Target, polyamine aminopropyltransferase from Clostridium (possibly a single domain of it): MKPYNYEFIQEEMKKYNSIIDELKLEGCSVCKDEISFKEADGYMCKINQEEIFTRIKLFKDNEFIMEISPREIQGSYHSIKFAKGKVGVVGLGLGYSVQEIAKNSRVDEIIVYEISEEIIDVYNRHFKDNPKIRIINKDAYKAEREKFDFFFVDIYGYEITSKVVEDYKKFNALHEIEEYTFWGVEHFLLSCKYDDLLWIFIPEIWVEMSKKAYESMDMCGLMKSYKPLDDELATSILMEFKPILNEL

Starting design, a 70-residue minibinder: VVHSESDKQFMRQAGRVYDYVRDRLLREGDKAKLARLNELFGELRRLYDEGSERPIRVLVLEFVEENRKL

The two are predicted to dock like this:
């Protein structure tokens, strides 16, 4: 079952390795390394397979930005599948999520906010123009107001902090957003206590995405390695969300 | 009455709160609180079905807060 099934991850890794090459520009680089699935990070769990794959990593100013790897593929999957209509994306990275969202037949157009001209240059060297995709080199917090059917924030570097709450407020105030998501929302929600969640107006799309992610992990036999967020962290973030989500 | 998708989502949340509190109160055997719960949910359902000048979100939030006390 996607996205946790092993063959799907292998197929995606093979596809993106055939498109993206190692590259070194001033201030920005793409590097590849070989790692086993067993040693690599997964999204919320581990893939216990000995097989080696080639991981694709993006660096800016010698800082790790993101990777195309099991965790990126697994963690992006439901946002890609739930995207529809006019889509907004914050953060371009190597372009995995944006390219996959563009393949979704329910998606009409994608506006991508990326602050780094260098990251956009890296992306443009590897991907042909797609009429659905418009990349805006701008600070997403200073963007012009738009109406989005689906909005996906992908800038947290595989970490979840209270910044997800701040950004929910800022982007919903800036734009008219029908469905709001962020990278890591399933990990966040699955780490919260059901008794706490019951009393908060959790967006139904977050619940649906989380249920599907859990189902896929379970059907692939990966629940033994499931690793929730720290309990205090998840609870703290949820309590920050509560007044915003329950606002009259 | 025709309800927006958002209003339908709020009513689904109200249903989940109702089911959770009902199941707990049944286990506890608290007939008075069960009667109160059914009264609150029945009124919410009636207002939803018949239409209300007050926003559905507000009615559901009030229902949720009242059930938290049960």
């Amino acid at each position: 079952m996607k996205p946790y099934n092993y063959e799907f991850i292998q197929e995606e890794m093979k596809k993106y390795n055939s498109i993206i090459d190692e590259l070194k520009l001033e201030g920005c680089s793409v590097c590849k390394d070989e790692i086993s699935f067993k040693e690599a990070d997964g999204y919320m769990c581990k893939i216990n397979q000995e097989e080696i794959f080639t991981r694709i990593k993006l660096f800016k100013d010698n800082e790790f930005i993101m990777e195309i790897s099991p965790r990126e593929i697994q963690g992006s999957y439901h946002s890609i599948k739930f995207a529809k209509g006019k889509v907004g994306v914050v953060g371009l990275g190597l372009g995995y999520s944006v390219q996959e969202i563009a393949k979704n037949s329910r998606v009409d157009e994608i506006i991508v906010y990326e602050i780094s001209e260098e990251i956009i240059d890296v992306y443009n060297r590897h991907f042909k123009d797609n009429p659905k995709i418009r990349i805006i080199n701008k600070d997403a917090y200073k963007a012009e107001r738009e109406k989005f059917d689906f909005f996906f924030v992908d800038i947290y570097g595989y970490e979840i902090t209270s910044k997800v709450v701040e950004d929910y407020k800022k982007f919903n105030a800036l734009h008219e957003i029908e469905e709001y998501t962020f990278w890591g929302v399933e990990h966040f929600l699955l780490s919260c206590k059901y008794d706490d969640l019951l009393w908060i107006f959790i967006p139904e799309i977050w619940v649906e995405m989380s249920k599907k992610a859990y189902e896929s992990m379970d059907m692939c036999g990966l629940m033994k390695s499931y690793k929730p967020l720290d309990d205090e962290l998840a609870t703290s973030i949820l309590m920050e969300f509560k007044p915003i989500l329950n606002e009259l | 009455v025709v309800h927006s998708e958002s209003d339908k989502q709020f009513m689904r949340q109200a249903g989940r709160v109702y089911d959770y509190v009902r199941d707990r109160l049944l286990r506890e055997g608290d007939k008075a609180k069960l009667a109160r719960l059914n009264e609150l949910f029945g009124e919410l359902r009636r207002l939803y079905d018949e239409g209300s000048e007050r926003p559905i979100r507000v009615l559901v939030l009030e229902f949720v807060e009242e059930n938290r006390k049960l």

The site on the target combines helical residues (Tyr194, Asp195, Leu198, Trp199, Glu204, Leu245) with loop residues (Ile200, Phe201, Pro203, Asn246, Glu247, Leu248), mixing aromatic and aliphatic surface with acidic groups. The starting design has no reliably predicted placement on it.

Every structure here, and every gain, loss or lack of change in binding, is computed rather than measured. Each variant is made from and compared with the template, meaning the best design so far.

## Variant 1: Tyr20Trp

The Tyr20Trp replacement, in binder helix 1, is predicted to leave affinity about the same. Neither aromatic side chain gives a dependable placement on the target, so there are no contacts to compare. The starting design remains the template.

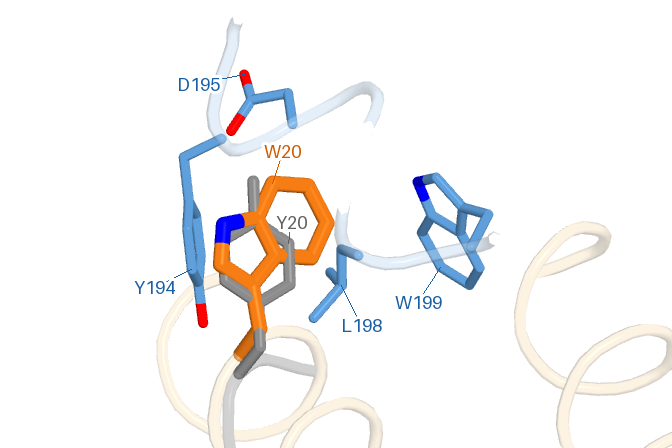
Tyr20Trp near target Tyr194, Asp195, Leu198 and Trp199, with the old side chain in gray, the new one in orange and target residues in blue. Here and below, any dashes link polar atoms that lie close in one sampled model; the text follows the consensus of the predictions, so the two can differ.

## Variant 2: Arg68Trp

With Arg68Trp in helix 3, the modelled complex stays about as strong as before. Exchanging a positive charge for a large ring leaves the binder's placement unresolved, and the replacement is not kept.

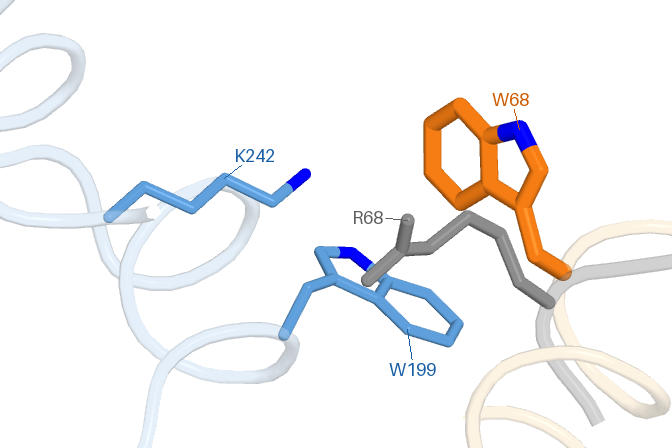
Arg68Trp with target Trp199 and Lys242.

## Variant 3: Arg16Gly

Once Arg16Gly is made in helix 1, the binder is expected to grip the target more loosely than the template does. Both placements are uncertain, so contacts cannot explain the loss. Glycine makes a backbone more flexible and may destabilize the helix. Arg16 stays.

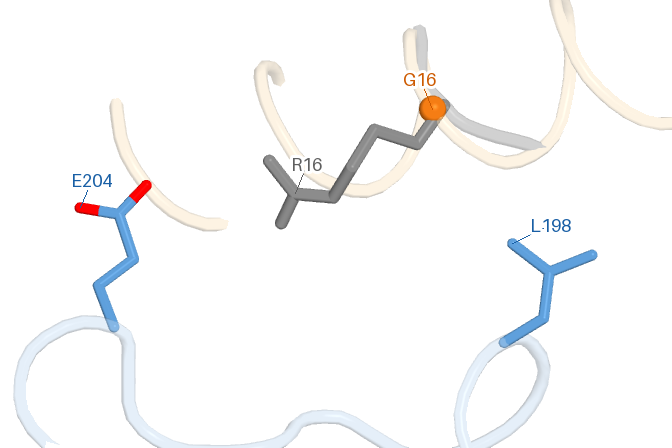
Arg16Gly with target Leu198 and Glu204.

## Variant 4: Arg68Gln

The Arg68Gln form of the binder is predicted to grip the target more tightly. A well-defined complex now emerges, with Gln68 of helix 3 resting against target Trp199. Removing the charge is probably not the whole reason, since tryptophan also removes it without benefit; the smaller amide may fit better beside the target's ring. This variant becomes the template.

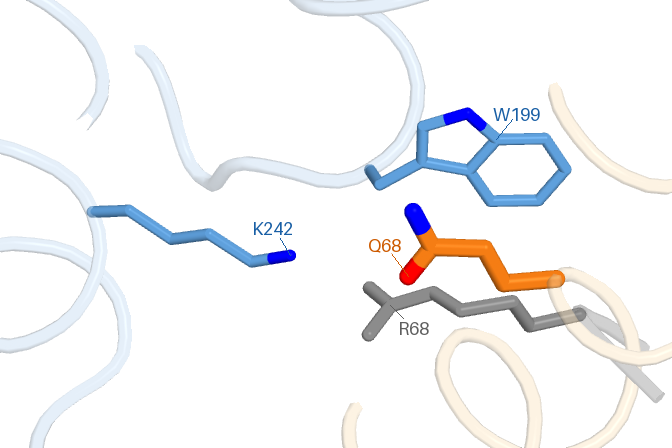
Arg68Gln with target Trp199 and Lys242.

## Variant 5: Gln13His

The Gln13His replacement in helix 1 boosts computed affinity. Gln13 hydrogen-bonds to the backbone of target Leu198 and lies against target Phe201, and His13 does the same, so its partners alone do not explain the gain. A flat, less flexible ring may suit Phe201 better while still offering a hydrogen bond. His13 joins Gln68 in the template.

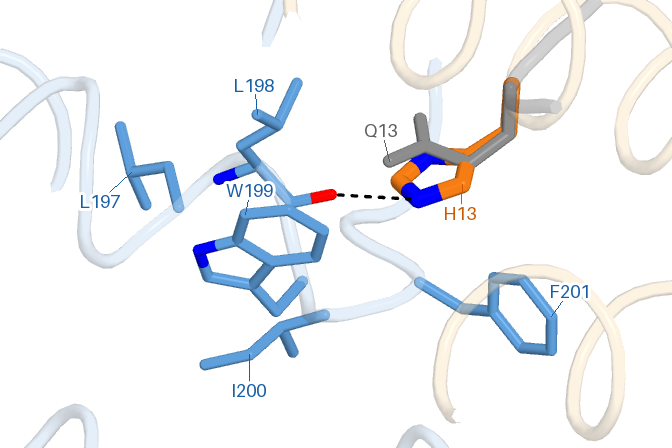
Gln13His with target residues Leu197 through Phe201.

## Variant 6: Arg57Met

Owing to Arg57Met in helix 3, the modelled complex weakens. Arg57 leans on target Phe201 and hydrogen-bonds to the backbone of target Glu247. Met57 instead makes packing contacts with target Glu247 and Leu248. Its side chain cannot donate a hydrogen bond, and the new packing apparently fails to make up for what is lost. Arg57 stays.

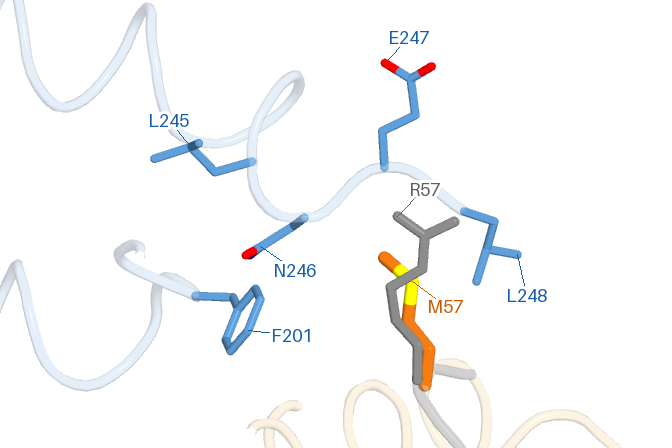
Arg57Met with target Phe201 and Leu245 through Leu248.

## Variant 7: Arg12Gln

Once Arg12Gln is made in helix 1, the binder is expected to hold the target about as tightly as the template does. Arg12 forms a salt bridge with target Glu204, whereas Gln12 has no lasting partner on the target. The ion pair seems to add little, as is common when water competes for the charges. The template is unchanged.

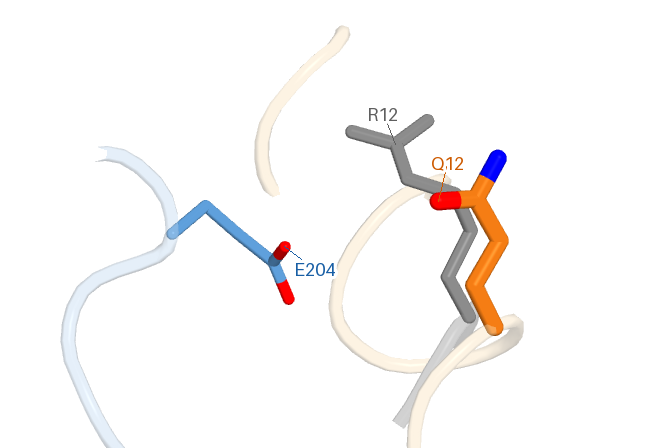
Arg12Gln with target Glu204.

## Variant 8: Arg45Glu

The Arg45Glu form is predicted to grip the target about as tightly as the template. This helix 2 position makes no persistent contact with the target before or after, which probably explains why even a charge reversal is tolerated. It is not carried forward.

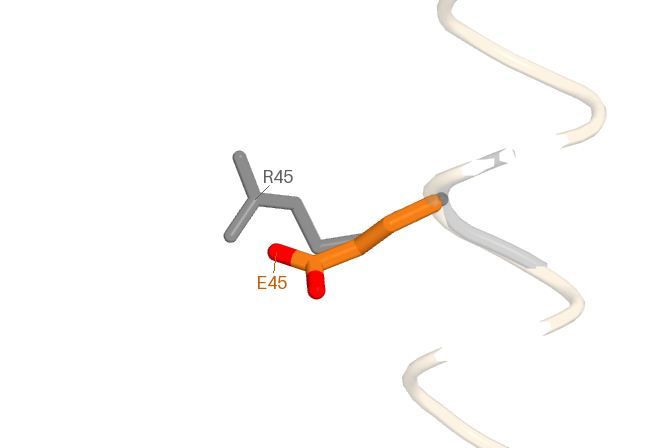
Arg45Glu, with no target residue near enough to be drawn.

## Variant 9: His13Arg

The His13Arg replacement compromises predicted affinity. Arg13 still touches target Phe201, but trades the hydrogen bond to the target's Leu198 backbone for bonds to the backbone of Ile200 and Ile202. It also forms a salt bridge with target Glu204, while binder Arg12 loses its own. Elsewhere, binder Tyr20 gains packing against target Asp195 and Trp199, and binder Gln68 hydrogen-bonds to target Lys242.

The added contacts do not make a better design. Perhaps the long, charged side chain is costly to order and strip of water where the compact ring fits. His13 stays.

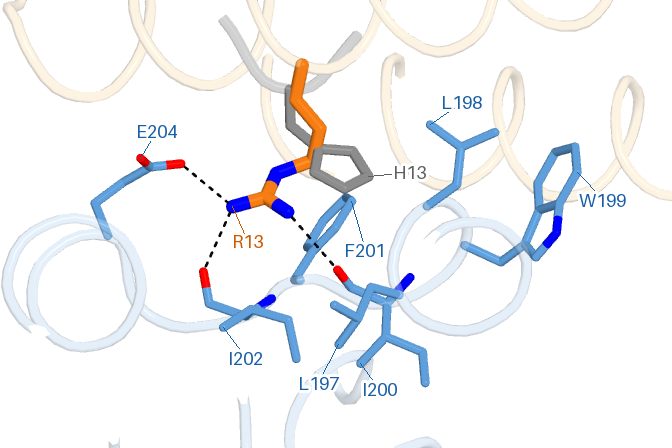
His13Arg with target Leu197 through Ile202, and Glu204.

## Variant 10: Arg16Trp

With Arg16Trp, the computed strength of the complex holds roughly steady. Both side chains only graze target Leu198 and Glu204, while binder Arg57 shifts its packing from target Phe201 to Glu247. Tolerance of tryptophan suggests that the earlier loss with glycine reflects the helix backbone more than a need for arginine. The template is unchanged.

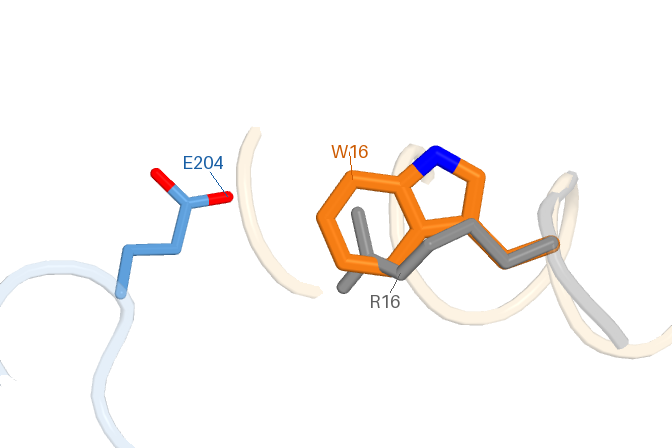
Arg16Trp with target Glu204.

## Variant 11: Arg57Tyr

Once Arg57Tyr is made, the binder is expected to grip the target far more loosely than the template does. Where Arg57 meets target Phe201 and bonds to the Glu247 backbone, tyrosine leaves the binder with no trustworthy placement at all. A rigid ring probably cannot reproduce arginine's reach and hydrogen-bonding geometry, a combination methionine also lacks. Arg57 is retained.

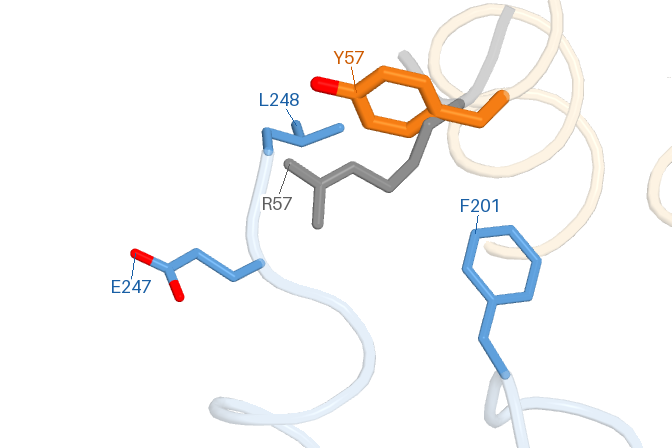
Arg57Tyr with target Phe201, Glu247 and Leu248.

## Variant 12: His13Leu

The His13Leu form is predicted to grip the target less tightly. Leu13 keeps the contact with target Phe201, but its side chain cannot hydrogen-bond to the Leu198 backbone. Binder Gln9 gains contact with Phe201, while Arg57, Val60 and Leu61 of the binder lose theirs. Hydrophobic bulk alone seems insufficient here, and His13 may help organize the packing around that ring. It stays in the template.

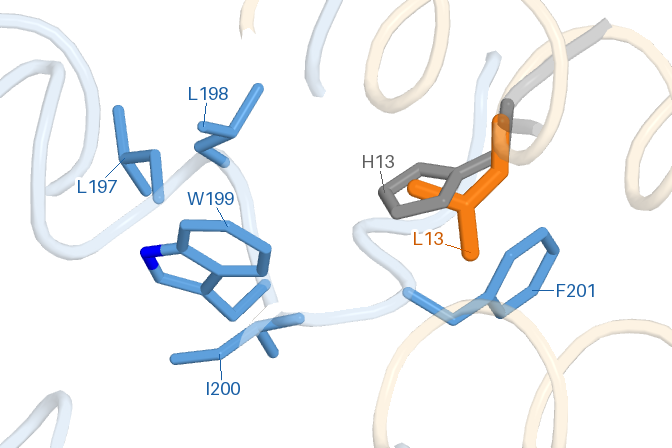
His13Leu with target residues Leu197 through Phe201.

## Variant 13: Tyr20Trp

The Tyr20Trp replacement, now made alongside His13 and Gln68, has little effect on computed affinity. Tyr20 lies against target Tyr194 and Leu198 and hydrogen-bonds to target Asp195. Trp20 packs against the same residues without the hydrogen bond, so either that bond is worth little or the larger ring compensates. The template keeps Tyr20.

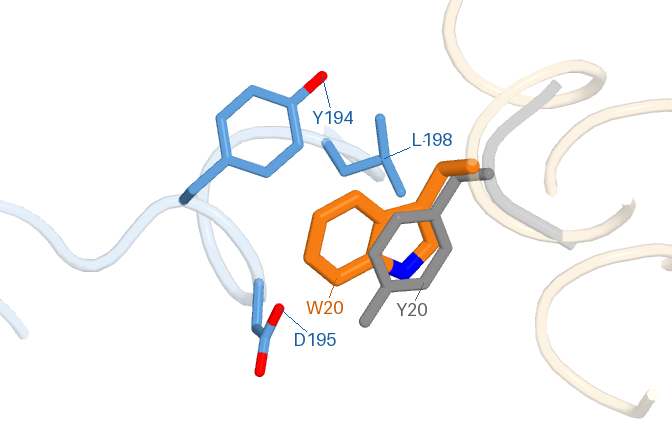
Tyr20Trp with target Tyr194, Asp195 and Leu198.

## Variant 14: Gly42Ala

Owing to Gly42Ala in helix 2, the modelled complex strengthens greatly. Neither residue has a steady contact with the target, yet helix 1 adjusts. Binder Gln9 gains packing against target Phe201 and a hydrogen bond to the Glu204 backbone. Binder His13 meets target Ile200 and gives up its bond to the Leu198 backbone. Binder Val17 loses contact with Leu198, and binder Tyr20 loses its bond to target Asp195.

Alanine favors a helix much more than glycine does, so it may steady the fold and indirectly change how the binding face sits. Ala42 enters the template.

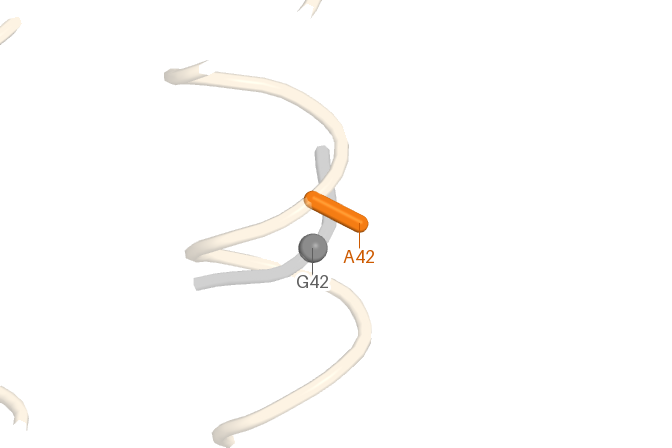
Gly42Ala, with no target residue close enough to be drawn.

## Variant 15: Tyr20His

Once Tyr20His is made, the binder is expected to hold on about as tightly as the template does. Tyr20 now rests against target Tyr194, Leu198 and Trp199, whereas His20 reaches only Leu198. A salt bridge from binder Arg16 to target Glu204 also disappears. A smaller ring appears sufficient, but it brings no gain and is not kept.

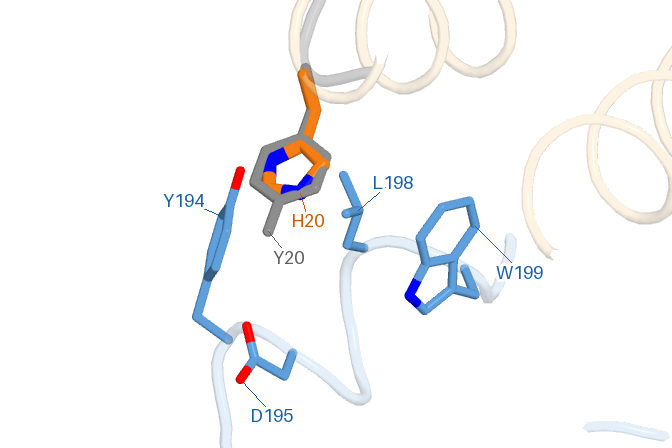
Tyr20His with target Tyr194, Asp195, Leu198 and Trp199.

## Variant 16: Tyr20Glu

The Tyr20Glu form is predicted to grip the target far less tightly. Glu20 still touches target Tyr194 and Leu198 and adds a hydrogen bond to Tyr194, while binder Val17 regains contact with Leu198. Packing from position 20 onto target Trp199 is lost, but histidine loses that too without harm. The likelier cause is a negative charge placed against hydrophobic surface and near target Asp195. Tyr20 stays.

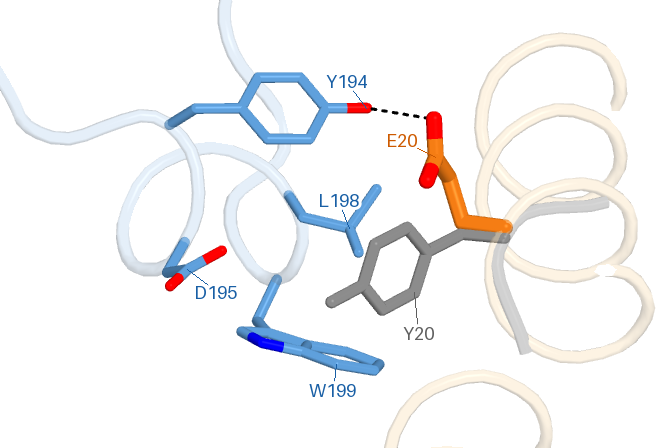
Tyr20Glu with target Tyr194, Asp195, Leu198 and Trp199.

## The best design and what the target favors

The best design carries Gln13His + Gly42Ala + Arg68Gln. Its interface is confidently modelled, and it is predicted to bind far better than the starting design.

Final sequence: VVHSESDKQFMRHAGRVYDYVRDRLLREGDKAKLARLNELFAELRRLYDEGSERPIRVLVLEFVEENQKL

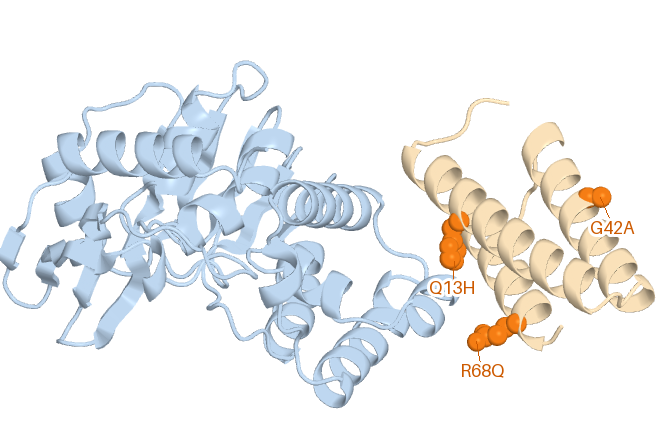
The whole final complex, with the target in pale blue, the binder in pale orange and the side chains that differ from the start as orange spheres.

The predictions favor a binder that covers the target's Trp199 and Phe201. Binder Val17, Tyr20 and Val21 of helix 1 join Val64 and Gln68 of helix 3 around Trp199, while binder Gln9, Phe10 and His13 meet Phe201. Binder Val58 and Leu61 extend the packing to target Leu248. Binder Arg12 and Arg16 pair with target Glu204, though each salt bridge is lost in some variant at little predicted cost. Binder Glu5 lies near that same glutamate, a possible repulsion that remains untested.

Among the side chains tried, the predictions favor a compact polar ring at position 13, arginine at 57 to reach the target's Glu247 backbone, and a neutral amide at 68. Position 20 accepts aromatic rings of different sizes. Away from the interface, alanine is strongly preferred to glycine at 42. The predictions argue against glycine at helical position 16, glutamate at 20, arginine or leucine at 13, and methionine or especially tyrosine at 57.